# A minibinder against Burkholderia TagF

Target, the type VI secretion system-associated protein TagF: MSSEAMSTMQTTPACDGEPPAWYGKIPGAGDFVNHRLSHELAGWWERWLQQGMAAMRQRGDDELARYYTVAPVWNFLIPAGAGAQCVQPGCLAPSCDRVGRYYPVIATLPMRTADYWSALPDAADAFYWQVGSALLDAIRHARAPVQLEQALAKVRLVPGAAAGSAWFGVVRRRGGRAR

Starting binder, 68 residues: MSSFEIEFEEDDEEELSELDEEDLELYRESLPLFYEFLAQFPPLFGPEFVSMKADVRSFIETIRERRR

In the starting model, the binder's second helix lay against the target's helices and Trp74, while its second strand paired with the target's backbone at Asn75 and Leu77. Every structure and outcome here was computed, and none was measured.

Each trial mutated the reference, the best design up to that point. Mutated residues are always the binder's, and their contact partners the target's.

## Helix 2 and its surroundings

Trial 1 made p.Leu33Lys+p.Phe41Tyr. Leu33 had touched target Met56, Arg59, Leu64, Tyr67 and Tyr68, and Phe41 had touched Trp48. The predicted binding outlook was strongly negative. Tyr41 kept its contact. Lys33 formed a salt bridge with Glu63 but retained only Tyr67 of its old partners, probably a poor trade for hydrophobic packing.

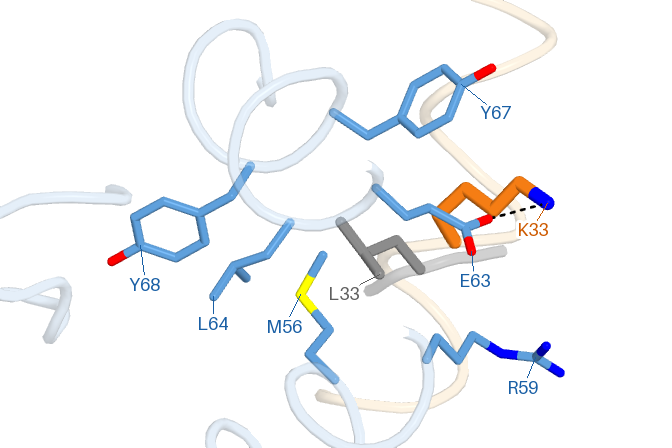
Binder p.Leu33Lys near target Met56, Glu63 and Tyr67, with the old side chain gray, the new one orange and target residues blue. Only one of the repeated predictions is pictured each time, with dashes for its possible hydrogen bonds; the discussion ignores those that don't recur across predictions.

Trial 2 made p.Glu29Ser+p.Phe37Leu. Glu29 had bonded to target Arg66 and Tyr67, while Phe37 had touched Leu49, Gly52, Met53, Met56, Leu92 and Pro104. The model indicated a stronger interface, and this became the reference. Ser29 simply rested on Tyr67. Leu37 reached less far but gained packing and a backbone hydrogen bond with Trp48. It may have seated the helix better, though neither mutation was tested alone.

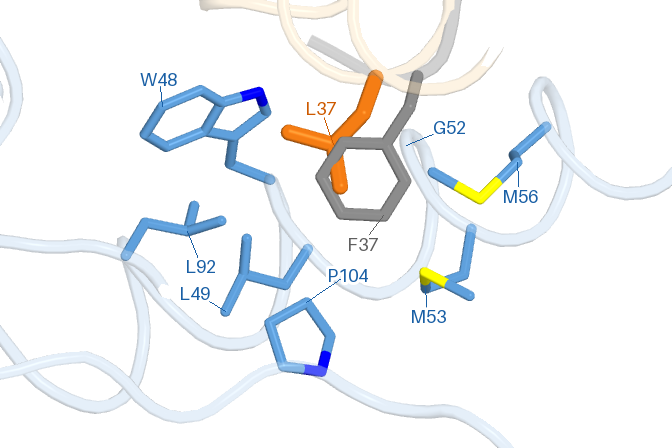
Binder p.Phe37Leu near target Trp48, Leu49, Gly52 and Met56.

Trial 3 made p.Leu33Phe+p.Gly46His+p.Glu65Asn. Leu33 had occupied its site between target Met56 and Tyr68, Gly46 had lacked a steady partner, and Glu65 had touched Arg140. Predicted affinity fell sharply. Phe33 lost Tyr68, His46 found no lasting contact, and Asn65 hydrogen-bonded to Arg140. A rigid ring may have fitted position 33 poorly.

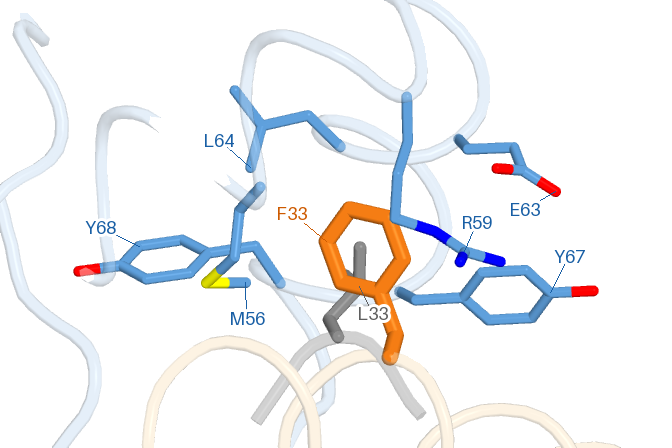
Binder p.Leu33Phe near target Met56, Leu64, Tyr67 and Tyr68.

Trial 4 made p.Phe4Leu+p.Leu26Lys+p.Phe59Leu. Phe4 had had no steady partner, Leu26 had covered target Tyr67 and Val70, and Phe59 had touched Val70. The computed outlook was negative. Leu4 reached Arg173, Lys26 lost Tyr67, and Leu59 moved to Pro72. Thinner hydrophobic cover around Tyr67 and Val70 was a plausible cause.

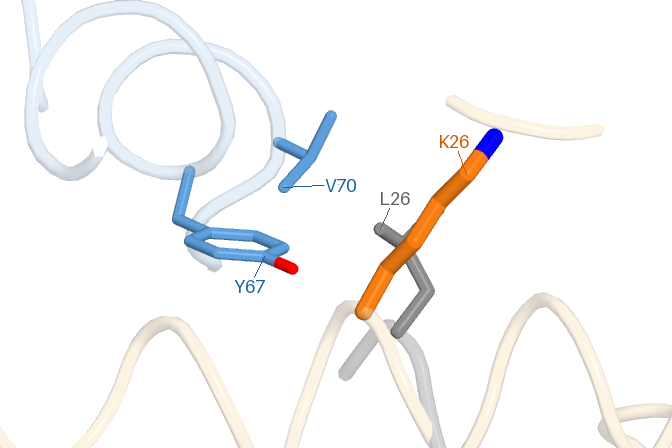
Binder p.Leu26Lys beside target Tyr67 and Val70.

Trial 5 made p.Phe34His+p.Glu48Gly. Phe34 had nestled among target Met56, Tyr68, Ala71, Trp74, Leu92 and Pro94, and Glu48 had touched Pro79. The modelled interface weakened. Gly48 only grazed Pro79, and His34 lost Met56, Leu92 and Pro94, suggesting that a polar ring suited this hydrophobic pocket less well.

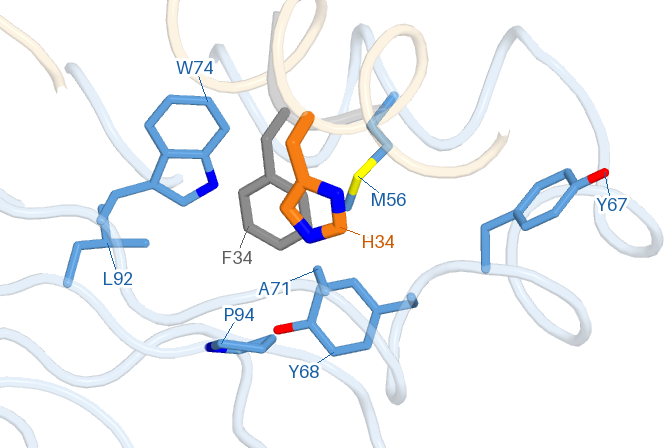
Binder p.Phe34His near target Met56, Tyr68, Trp74 and Leu92.

## The loop after helix 2 and the nearby pockets

Trial 6 made p.Leu44Ser, replacing a loop residue that had rested on target Pro79. Predicted affinity was essentially conserved, and the reference stayed. Ser44 had no steady partner, so the leucine's contact had apparently contributed little.

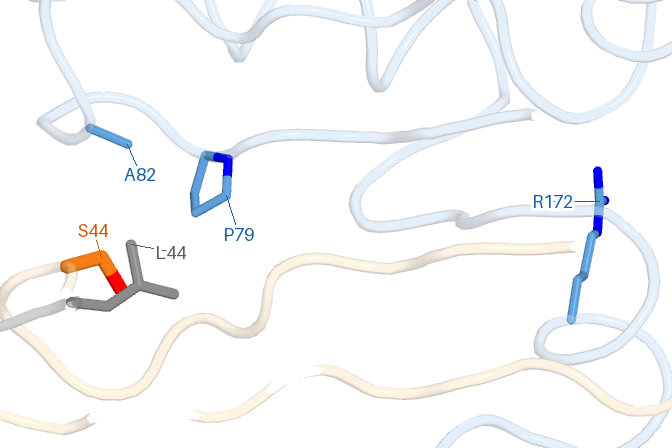
Binder p.Leu44Ser near target Pro79 and Ala82.

Trial 7 made p.Phe34Tyr+p.Glu48Arg, again changing the pocket residue beside target Trp74 and the loop residue on Pro79. The predicted outlook was unfavorable. Arg48 kept Pro79 and hydrogen-bonded to the Ala80 backbone. Tyr34 bonded to the Tyr68 backbone but lost Leu92 and Pro94. Accommodating its hydroxyl may have drawn the ring away from them.

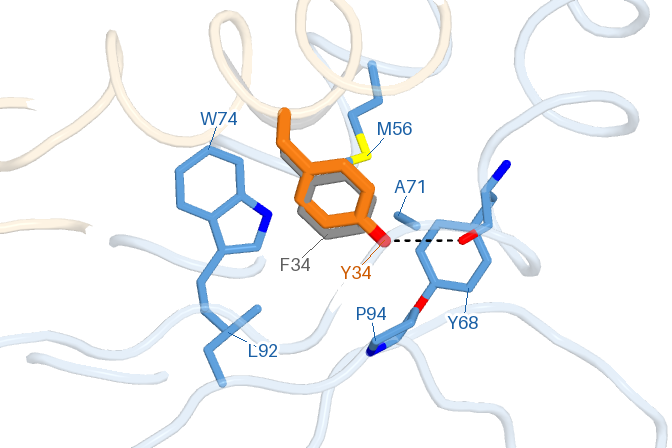
Binder p.Phe34Tyr near target Tyr68, Trp74, Leu92 and Pro94.

Trial 8 made p.Leu37Ala+p.Leu44Asn. Leu37 had touched target Trp48, Leu49, Gly52 and Met56, and Leu44 had touched Pro79. The model left the interface about as strong, and neither mutation was kept. Asn44 had no stable contact. Ala37 retained Gly52 and Met56, while binder Leu38 took over the backbone bond to Trp48. Bulk at position 37 seemed unnecessary.

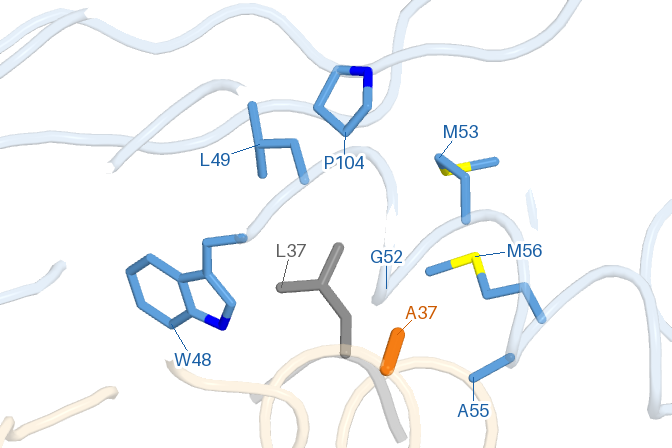
Binder p.Leu37Ala near target Trp48, Gly52 and Met56.

## Strand 2 and the surface around target Trp74

Trial 9 made p.Met52Phe, at a strand position that had touched target Trp74 and Phe76. Predicted affinity improved, making this the reference. Phe52 kept both partners and added Trp48. Its broad ring probably filled this aromatic cluster better than the flexible methionine had.

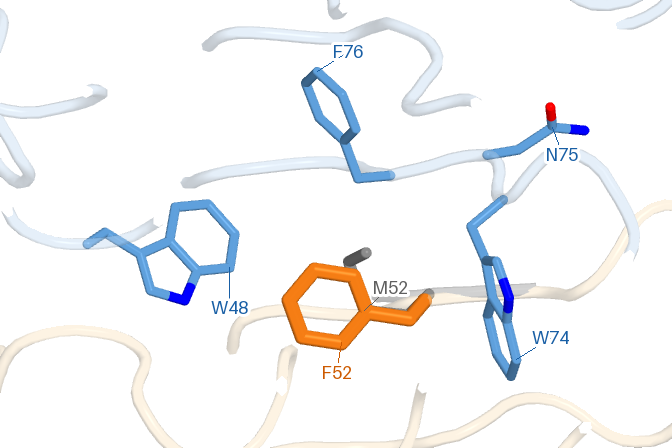
Binder p.Met52Phe among target Trp48, Trp74 and Phe76.

Trial 10 made p.Ser30Ile in helix 2, where the serine had touched target Ala71. The computed outlook was negative. Ile30 added Tyr67, Val70 and Pro72, but binder Tyr27 and Leu31 both lost Pro72. The branched side chain may have crowded out its neighbors, so gaining contacts at one position did not help overall.

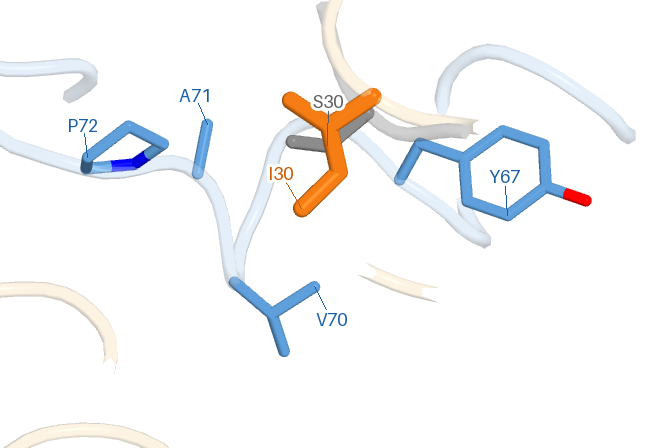
Binder p.Ser30Ile near target Tyr67, Val70, Ala71 and Pro72.

Trial 11 made p.Val50Ile+p.Ala54Pro. Val50 had touched target Ile78 and Pro79, and Ala54 had touched Pro72 and Trp74. The model predicted a weaker interface. Ile50 only brushed Leu77 and Pro79, while Pro54 kept both partners. Looser packing or proline's constraint on the strand could have been responsible.

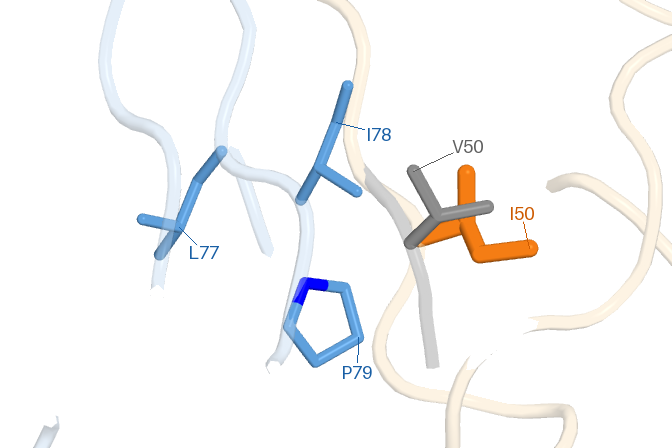
Binder p.Val50Ile near target Leu77, Ile78 and Pro79.

Trial 12 made p.Phe34Asn, replacing the ring in the pocket lined by target Met56, Tyr68, Trp74 and Leu92. Predicted affinity dropped steeply. Asn34 contacted only Trp74, and its hydrogen bond there apparently could not repay the lost packing. This single mutation supported the reading that polarity had also hurt with histidine and tyrosine.

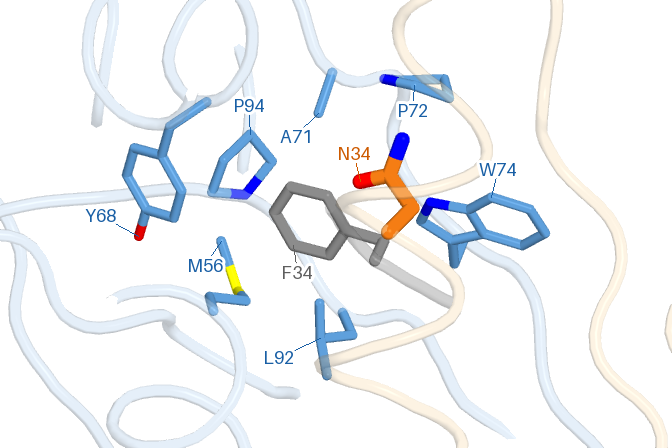
Binder p.Phe34Asn near target Met56, Tyr68, Trp74 and Leu92.

Trial 13 made p.Phe41Tyr alone. This loop residue had by then been touching target Trp44, Trp48, Ile78 and Ala82. The predicted outlook was neutral, and the reference stayed. Tyr41 kept all but Ala82. Although the background differed, this tolerance pointed to p.Leu33Lys as the main problem in trial 1.

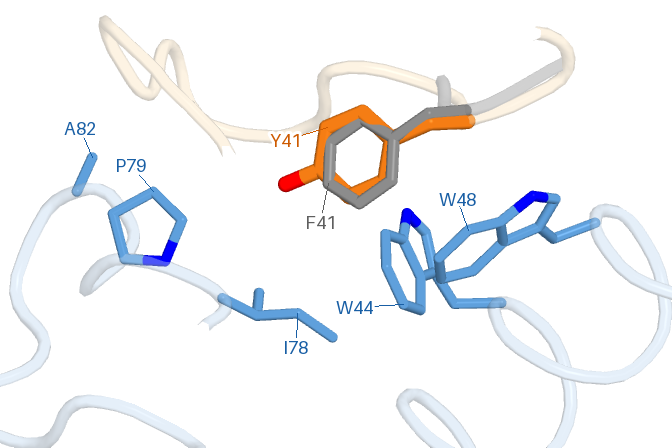
Binder p.Phe41Tyr near target Trp44, Trp48, Ile78 and Ala82.

Trial 14 made p.Leu26Ala+p.Ala54Val. Leu26 had covered target Tyr67 and Val70, and Ala54 had touched Pro72 and Trp74. The modelled interface became much weaker. Ala26 scarcely reached its partners. Val54 kept its own, but binder Tyr27 and Leu31 lost Pro72. Lost cover at 26, crowding at 54, or both might explain the result.

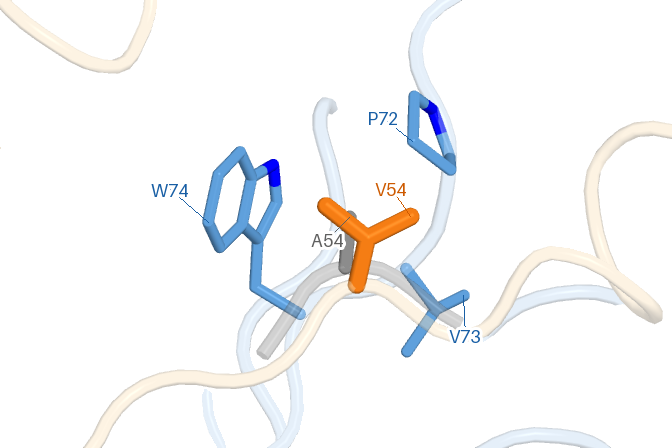
Binder p.Ala54Val near target Pro72, Val73 and Trp74.

Trial 15 made p.Phe52His, changing the ring among target Trp48, Trp74 and Phe76. Predicted affinity was reduced. His52 held only Trp74, and the binder shifted on the target. The cluster seemed to favor a large nonpolar ring over a smaller polar one.

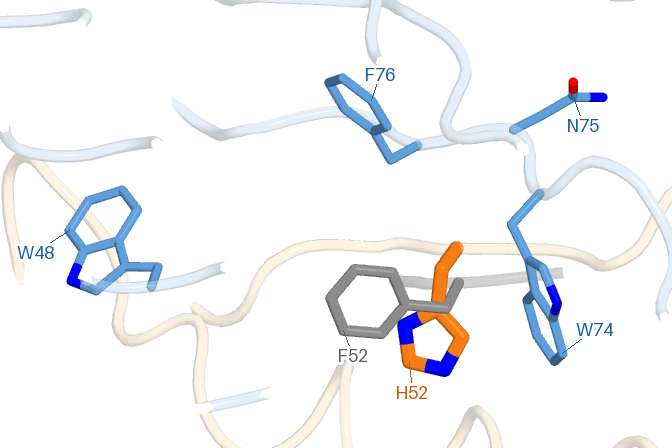
Binder p.Phe52His near target Trp48, Trp74 and Phe76.

## The edges of the interface

Trial 16 made p.Asp55Ser. Just beyond strand 2, Asp55 had touched target Trp129 and formed a backbone hydrogen bond with Val73. The computed outlook was neutral, leaving the reference in place. Ser55 packed against Val73 instead of Trp129 and preserved the backbone bond, which probably mattered more than the side chain.

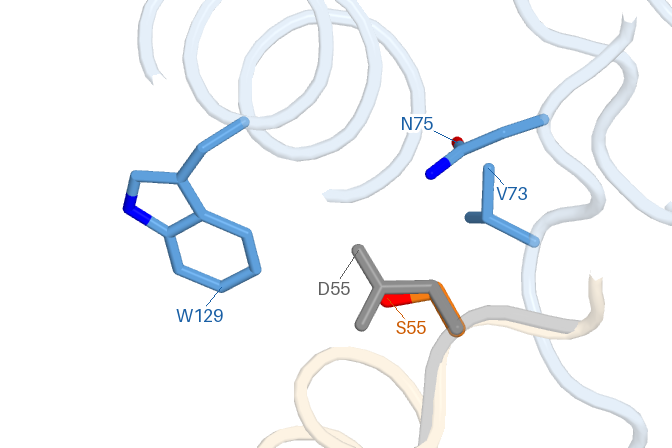
Binder p.Asp55Ser near target Val73 and Trp129.

Trial 17 made p.Glu36Ser+p.Val50Ile+p.Ala54Pro. Glu36 had touched target Ala55 and formed a salt bridge with Arg59, Val50 had touched Ile78 and Pro79, and Ala54 had touched Pro72 and Trp74. The model indicated a weaker interface. Ser36 lost the salt bridge, while Ile50 and Pro54 kept their partners. The strand pair had also fared worse in trial 11, though its contacts here did not explain why.

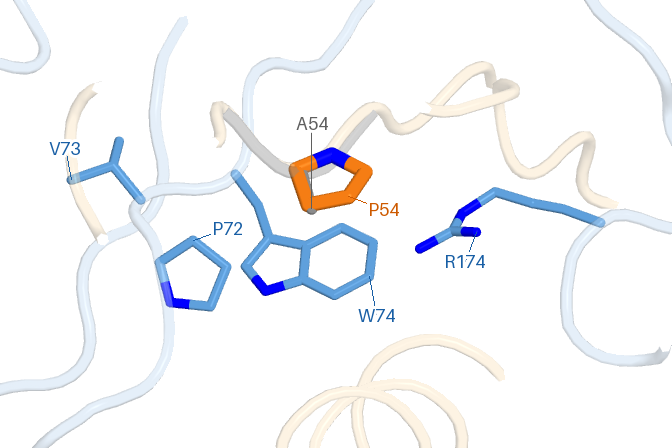
Binder p.Ala54Pro near target Pro72, Val73 and Trp74.

Trial 18 made p.Glu36Ser+p.Gln40Ser+p.Phe49Thr. Glu36 had contacted target Ala55 and Arg59, Gln40 had touched Gln51, Gly52 and Ala55, and Phe49 had only skimmed Leu77 and Pro79. Predicted affinity improved, and this became the reference. Ser36 kept Ala55, Ser40 hydrogen-bonded to Trp48, and Thr49 remained marginal. The new bond or the shorter side chains may have helped, but no single mutation could be credited.

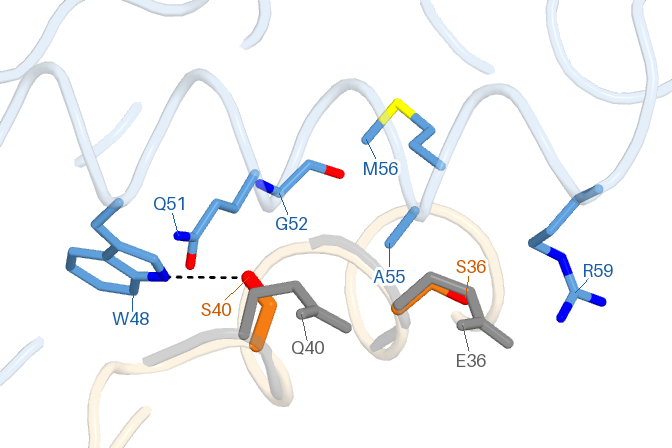
Binder p.Gln40Ser+p.Glu36Ser near target Trp48, Gln51, Ala55 and Arg59.

## What TagF asks of a binder

The best design came from trial 18 and carried p.Glu29Ser+p.Glu36Ser+p.Phe37Leu+p.Gln40Ser+p.Phe49Thr+p.Met52Phe. Its modelled interface was confident, and its predicted binding was far better than the starting binder's.

Final binder: MSSFEIEFEEDDEEELSELDEEDLELYRSSLPLFYSLLASFPPLFGPETVSFKADVRSFIETIRERRR

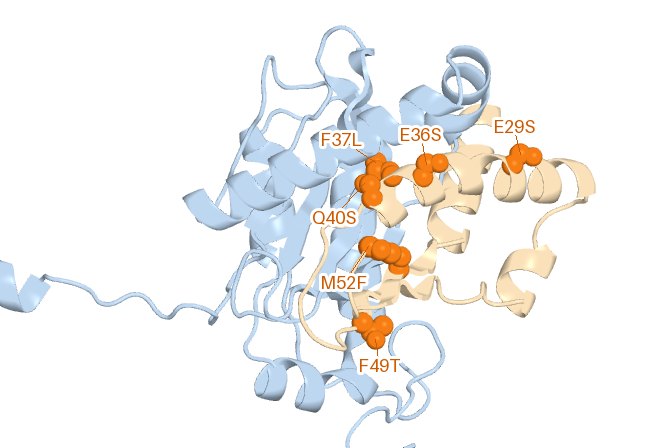
The final complex, with the target pale blue, the binder pale orange and side chains that differ from the start as orange spheres.

The predictions favored a hydrophobic core built on binder Phe34, in the pocket beside target Trp74, and binder Phe52, among target Trp48, Trp74 and Phe76. Single mutations supported both. Combined mutations also suggested keeping binder Leu33 against target Met56 and Tyr68, and binder Leu26 over target Tyr67 and Val70. Backbone hydrogen bonds to target Val73, Asn75 and Leu77 completed the modelled interface.

Around that core, the predictions favored modest side chains on the binder: serine at 30, leucine or alanine at 37, and probably valine at 50 and alanine at 54. Serines at 29, 36 and 40 accompanied predicted gains despite two lost salt bridges. Position 41 accepted phenylalanine or tyrosine, and 44 and 55 tolerated serine. The changes to avoid were polar groups in the hydrophobic pockets, extra bulk near target Pro72, and trading nonpolar packing for an isolated hydrogen bond or salt bridge.